Exploring changes to a minibinder for a DUF1643 protein

The target is a DUF1643 domain-containing protein from Pseudomonadota.

Target sequence: MSAVENQKTAVLSGCNLYRYELIRGDLSDPLVFIMLNPSTADADVDDDTIESCLRFVKANGKTGLVVYNLYALRSTSPKGLWTSEDPVGVENDKHLSEAAKNYKNIVCAWGVNARDDRVQEVVSLLKSNGANLLCIGKNKHGSPMHPLYKKAKPLEMAWDVDS

Starting minibinder: QRRPEPVSSEREPGETFSRLEDGSYELIVTKAALRARLRARGASLGPRGQVELAPARYRARLAARGVEVAWIRVSPDEERQVITLHARPKR

Folding the sequences together gives this model.
């Protein structure tokens, strides 16, 4: 039995427009994802994406799930991101930096809709803090696959912005 | 990391609001008390509404004193919502 508390938490902005972090399970050996942006999941509510991530947690023998995003703005569509004055959120890079310091391996999973400038910013931040980057797989143009509707499997593939 | 201890607390039935030694604030509210508040307002809010509603009074009180809440951490358990409020430095 693990002594680590089984968590179901979220970190939100004061205005509730941004979600900086989501946790499920325990953090003794978590699987850590960076995706595009949060949708509807929060502290008490899972959506289809989080359920998919949890299947990957199980398939990889991990103890829990930690989720971050390139853009912290809660939106159900990429269009909502691009009409916002600040899709990233003022606290997001702080949480991403702490993730890179706390977790050795981070799964990049933001799909095809991420903008190159933001990807480069986050990859630089993660690598400068010592993170090792993985992915589920790569889309045709090199972006890392999103987990939604994918069959869960052991994660072995490294990812880099130039690959 | 060591959990910061309360410096001061305000207690009401089903609810405790504390200032912590690291400058953050902690709201502990039972889900029963939160549901009772939602009922009294005539609102049919889901779990997300409960999370948004619980800290709103305290965010407003802090804002009135010039303290802006930058982010919150929500950690529910079976009986309670445990919410830590982190203030943005002013000036």
């Amino acid at each position: 039995m693990s002594a680590v508390e089984n968590q179901k938490t979220a970190v939100l902005s004061g205005c509730n427009l941004y979600r900086y972090e989501l946790i499920r399970g325990d953090l003794s050996d978590p699987l850590v994802f960076i995706m595009l942006n949060p949708s509807t999941a929060d502290a008490d509510v899972d959506d289809d994406t989080i359920e998919s991530c949890l299947r990957f947690v199980k398939a990889n023998g991990k103890t829990g799930l930690v989720v971050y995003n390139l853009y912290a703005l809660r939106s159900t569509s990429p269009k909502g991101l691009w009409t916002s004055e600040d899709p990233v959120g003022v606290e997001n890079d702080k949480h991403l930096s702490e993730a890179a310091k706390n977790y050795k391996n981070i799964v990049c999973a933001w799909g095809v809709n991420a903008r190159d400038d933001r990807v480069q910013e986050v990859v630089s931040l993660l690598k400068s803090n010592g993170a090792n980057l993985l992915c589920i797989g790569k889309n045709k143009h090199g972006s890392p696959m999103h987990p939604l509707y994918k069959k869960a499997k052991p994660l072995e593939m490294a990812w880099d912005v130039d690959s | 990391q060591r959990r910061p201890e309360p410096v001061s607390s305000e207690r009401e039935p089903g609810e405790t609001f504390s200032r912590l030694e690291d400058g953050s604030y902690e709201l502990i509210v039972t889900k029963a008390a939160l549901r009772a508040r939602l009922r009294a307002r005539g609102a049919s809010l889901g779990p997300r509404g409960q999370v948004e509603l619980a800290p709103a009074r305290y965010r407003a009180r802090l804002a009135a004193r010039g303290v802006e809440v930058a982010w919150i951490r929500v950690s529910p358990d079976e009986e309670r919502q445990v919410i830590t409020l982190h203030a943005r430095p002013k000036r």

All structures and binding effects described here are computed predictions, and none is an experimental measurement.

What happens with R to H at binder position 73?

Prediction: computed binding drops sharply. In the parent sequence, R73 sits on the binder's fourth strand, lying against target V11 and forming a salt bridge with target E21. With histidine, the model finds no reliable bound arrangement. Histidine is shorter and mostly uncharged, so it probably cannot replace that bridge.

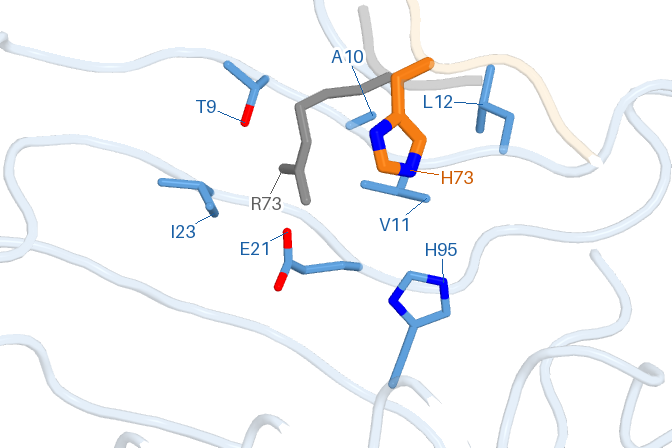
R to H at position 73, overlaid on the parent pose near target V11 and E21, with the old side chain gray, the new one orange and target residues blue. Only one of the repeated predictions is pictured each time, with dashes for its possible hydrogen bonds; some don't hold up in repeat predictions, and the text doesn't count them.

What about W to S at position 71, V to D at 74 and S to L at 75?

Prediction: the combination is strongly deleterious. Binder W71 rests against target V11, Y20, E91 and H95. Binder V74 makes a backbone hydrogen bond with target A10 and touches A43, while binder S75 only grazes target K8 and T9. The candidate has no dependable pose. Losing a large aromatic ring or putting a charge at a nonpolar contact could each be costly, but their effects cannot be separated.

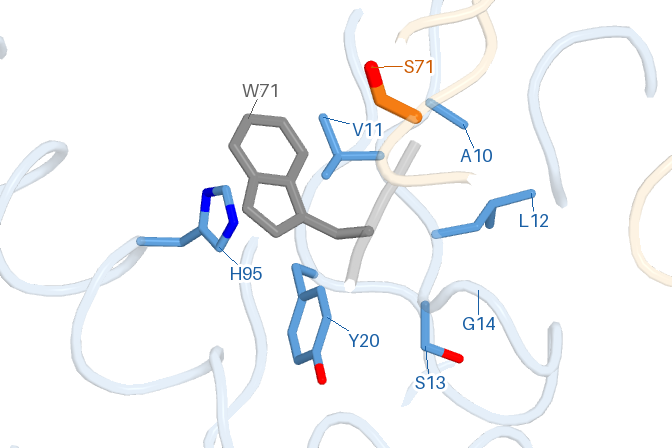
W to S at position 71, overlaid on the parent pose near target V11, Y20 and H95.

How does the binder respond to S to D at position 44, E to F at 52 and R to M at 59?

Prediction: the modelled interaction gets stronger, and this becomes the parent sequence. Binder position 44, in a loop, stays clear of the target. On the second helix, E52 touched target N16, whereas F52 has no consistent contact in this model. M59 still lies against target G14 but lacks arginine's hydrogen bond to its backbone. Binder Q81 also loses a hydrogen bond to target D44. These contacts do not explain the gain, and no single change can take credit.

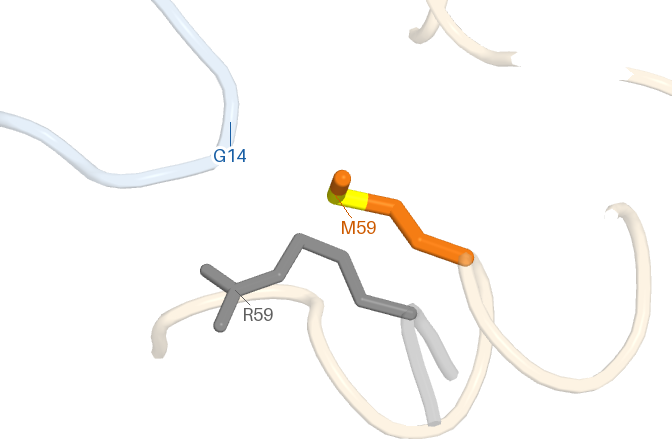
R to M at position 59, beside target G14.

What does R to S at position 73 do?

Prediction: it severely impairs binding, leaving no trustworthy pose. Serine is small and neutral, and likely offers neither arginine's long surface against target V11 nor a charge to pair with target E21.

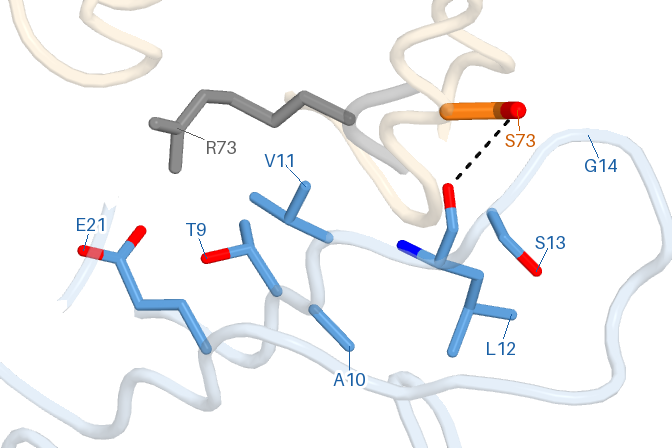
R to S at position 73, with target V11 and E21 among the surrounding residues.

And M to L at position 59?

Prediction: the change is neutral, and the parent sequence keeps methionine. Leucine touches target G14 just as methionine does, and binder W71 picks up a contact with target K94. Glycine leaves its backbone exposed, and either nonpolar side chain seems able to cover it.

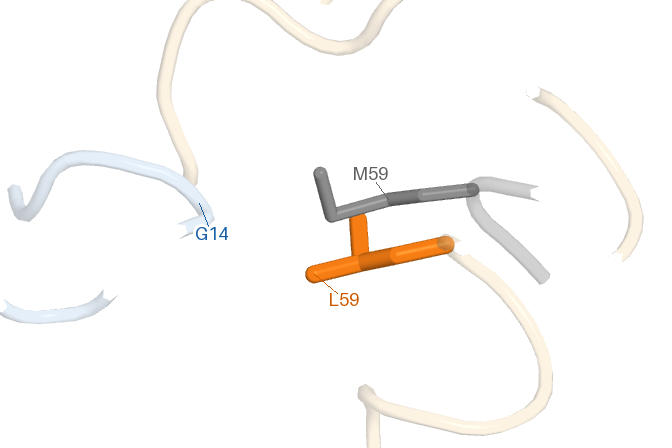
M to L at position 59, next to target G14.

What follows from R to G at position 48 together with M to E at 59?

Prediction: the modelled interaction gets much weaker, with no convincing pose. In the parent, binder R48 only brushes target V45, and M59 covers target G14. Glycine may loosen the second helix, and glutamate may sit poorly against the target backbone. Either or both could be responsible.

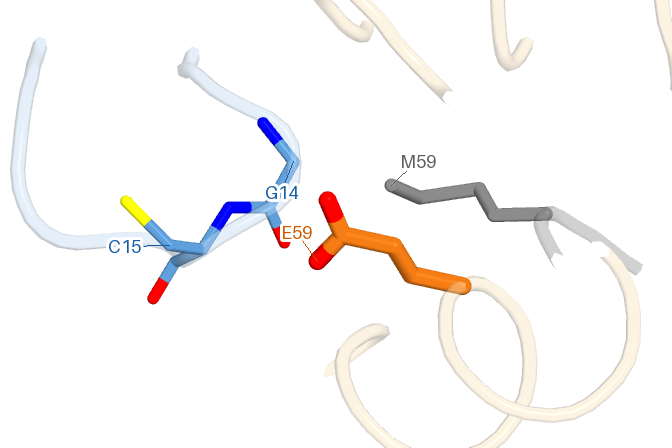
M to E at position 59, near target G14 and C15.

How do R to E at position 2 and P to A at 89 fare?

Prediction: computed binding goes up, and both changes carry forward. These binder loop positions have no lasting target contact before or after. Elsewhere, binder A70 regains a backbone hydrogen bond with target G14 that the starting design had. Any benefit is presumably indirect.

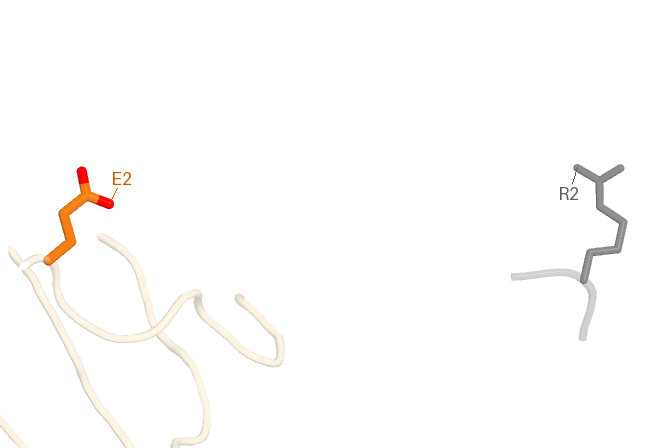
R to E at position 2, with the old binder overlaid on the new pose and no target residue close enough to draw.

What about R to F at position 73 with D to R at 77?

Prediction: the pair is highly deleterious, and the model cannot place the binder with confidence. Binder D77 is a loop residue without a regular target contact, so suspicion falls on position 73. Phenylalanine might cover target V11 but cannot form a salt bridge with E21. That fits the histidine and serine results, although the change at 77 may contribute.

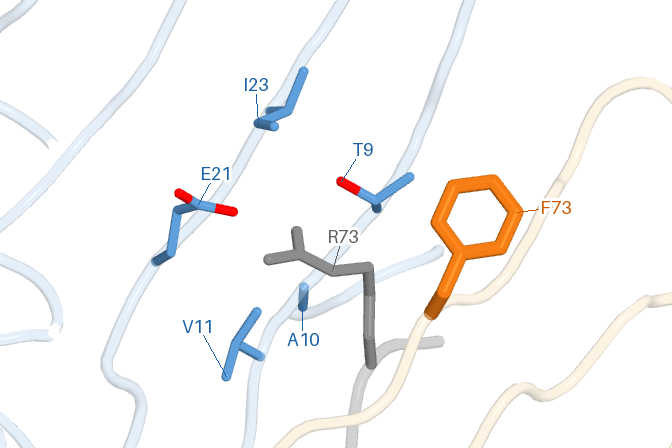
R to F at position 73, overlaid on the parent pose near target V11 and E21.

What is the effect of A to E at position 56?

Prediction: computed binding is essentially unchanged, so alanine stays. Although this position is on the second helix, neither residue engages the target, which probably explains why a charge is tolerated.

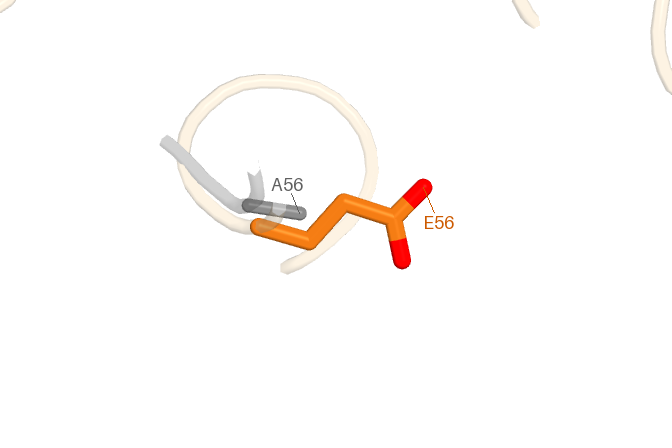
A to E at position 56, with no target residue near enough to show.

What happens with P to D at position 76?

Prediction: computed binding falls steeply. Binder P76, on the fourth strand, nestles against target A43 and D44. Aspartate gives up that packing and brings its negative charge close to target D44. It does make a backbone hydrogen bond with target K8, while binder R73 gains a contact with target T9 and binder S75 hydrogen bonds to it. Repulsion and lost packing apparently outweigh these additions.

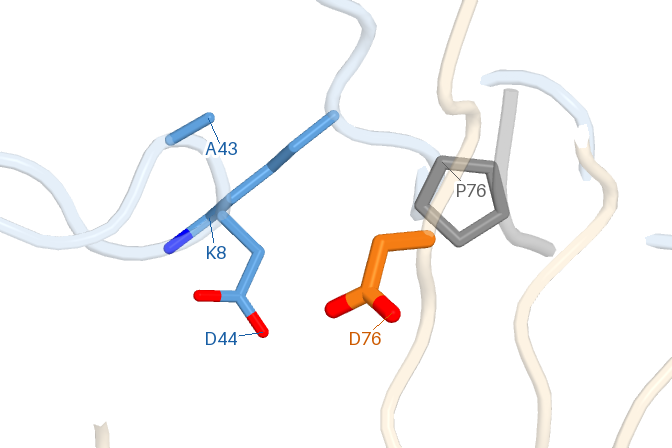
P to D at position 76, among target K8, A43 and D44.

How about F to R at position 52, E to D at 68 and S to T at 75?

Prediction: the modelled interaction gets weaker. In the current parent, binder F52 lies across target L12, G14 and N16. Arginine instead forms a salt bridge with target D42, close to the similarly charged target R74. Binder position 68 remains out of contact, and T75 presses on target T9, which serine only skimmed. The binder shifts, losing its A70 backbone bond to target G14 and its R88 salt bridge to target E91. Removing the aromatic ring is a plausible cause, though it is not tested alone.

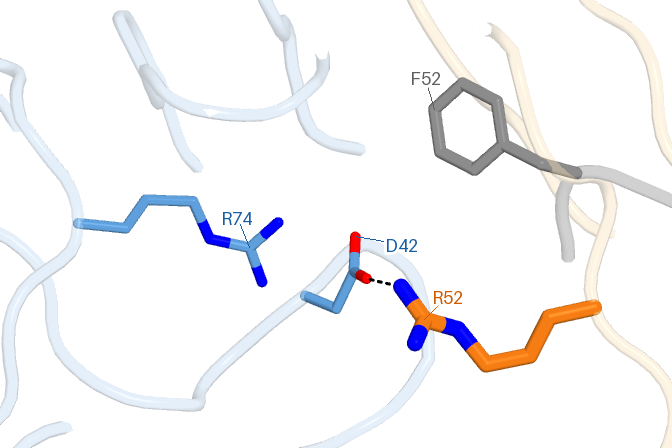
F to R at position 52 near target D42 and R74, with the old binder overlaid on the new pose.

What comes of R to S at position 48, I to L at 72 and R to Y at 73?

Prediction: together they greatly impair binding, and no reliable pose emerges. In the parent, binder R48 touches target R74 despite their like charges, and binder I72 both contacts target L12 and hydrogen bonds to it backbone to backbone. Tyrosine at 73 lacks the charge that pairs with target E21. That loss may be enough, given the other results there, but the accompanying changes could also matter.

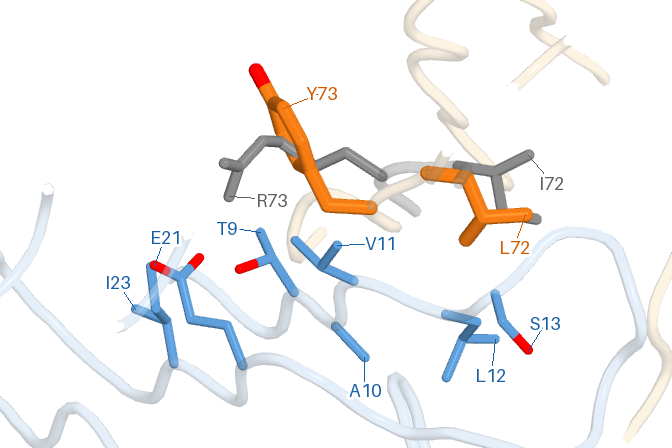
I to L at position 72 and R to Y at 73, overlaid on the parent pose near target V11, L12 and E21.

What does E to P at position 5 do?

Prediction: it is neutral and is not kept. Neither side chain in this binder loop holds a contact with the target, so the restriction proline places on the backbone seems to matter little.

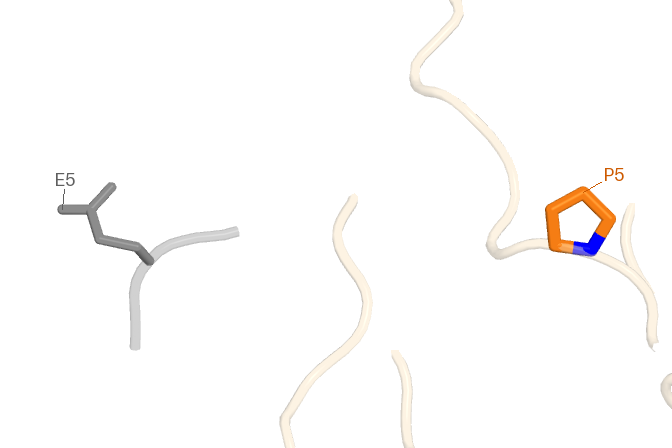
E to P at position 5, with the old binder overlaid on the new pose and no target residue within drawing range.

And P to L at position 55?

Prediction: the change is beneficial and enters the parent sequence. Neither residue makes steady contact with the target, but others on the same helix gain some. Binder P47 now touches target D44, and binder R48 rests on target L12 and hydrogen bonds to N16. Proline tends to disrupt helices, so leucine may let this one settle better against the target.

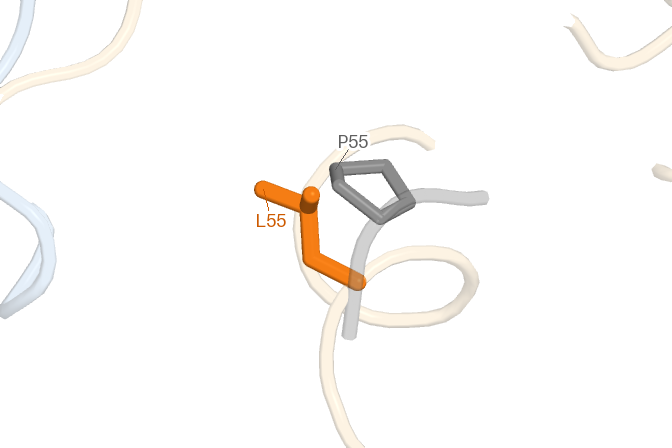
P to L at position 55, with no target residue close enough to appear.

What happens with R to N at position 48, V to E at 69 and A to V at 70?

Prediction: computed binding goes down substantially. In the parent, binder R48 lies against target L12, N16, D42 and R74, with a hydrogen bond to N16 and a salt bridge to D42. The shorter asparagine only grazes target D42 and V45. Binder position 69 loses its faint contact with target G14, while V70 touches target E91 as alanine did. Binder F52 lets go of target L12, G14 and N16, although binder L55 now reaches G14 and N16, and binder V74 reaches L12. Losing arginine's reach and charge is a likely factor, but it is not isolated.

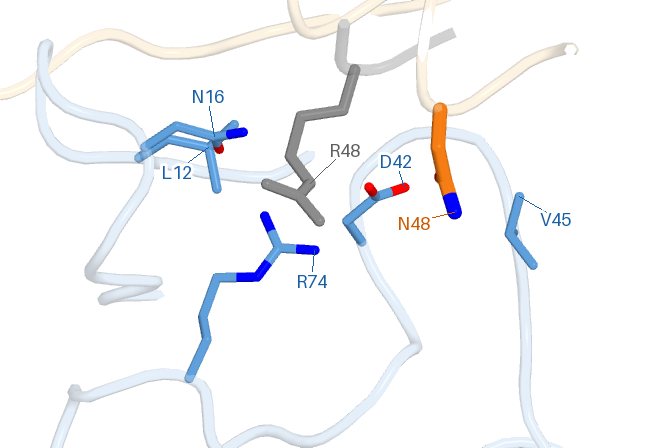
R to N at position 48, with target L12, N16, D42, V45 and R74.

The best design overall is the candidate with P to L at position 55. It also carries R to E at 2, S to D at 44, E to F at 52, R to M at 59 and P to A at 89. It is predicted to bind far better than the starting design, and its interface is modelled with confidence.

Final sequence: QERPEPVSSEREPGETFSRLEDGSYELIVTKAALRARLRARGADLGPRGQVFLALARYMARLAARGVEVAWIRVSPDEERQVITLHARAKR

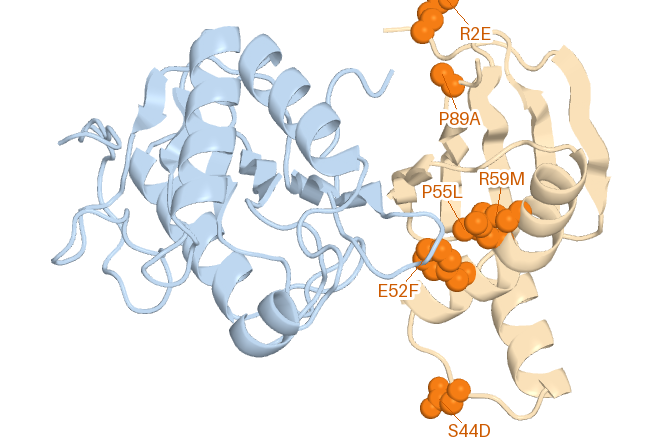
The final complex, with the target pale blue, the binder pale orange and side chains that differ from the start as orange spheres.

For this target, the predictions favor a binder strand that pairs with the target backbone, through I72 to target L12 and V74 to target A10. Along it, they favor a long, positive side chain at 73 for target V11 and E21, and a compact, uncharged one at 76 against target A43 and D44. A large aromatic at 71 appears to suit the patch of target V11, Y20, E91 and H95, though it is never changed alone. Binder Q81 and R88 add polar links to target D44 and E91.

On the second helix, the models favor leucine over proline at 55 and accept methionine or leucine at 59, over target G14. With less certainty, they favor arginine at 48 reaching target N16 and D42, and an aromatic at 52 across target L12, G14 and N16. They argue most clearly against replacing binder R73 with an uncharged residue or placing an acid at 76 beside target D44.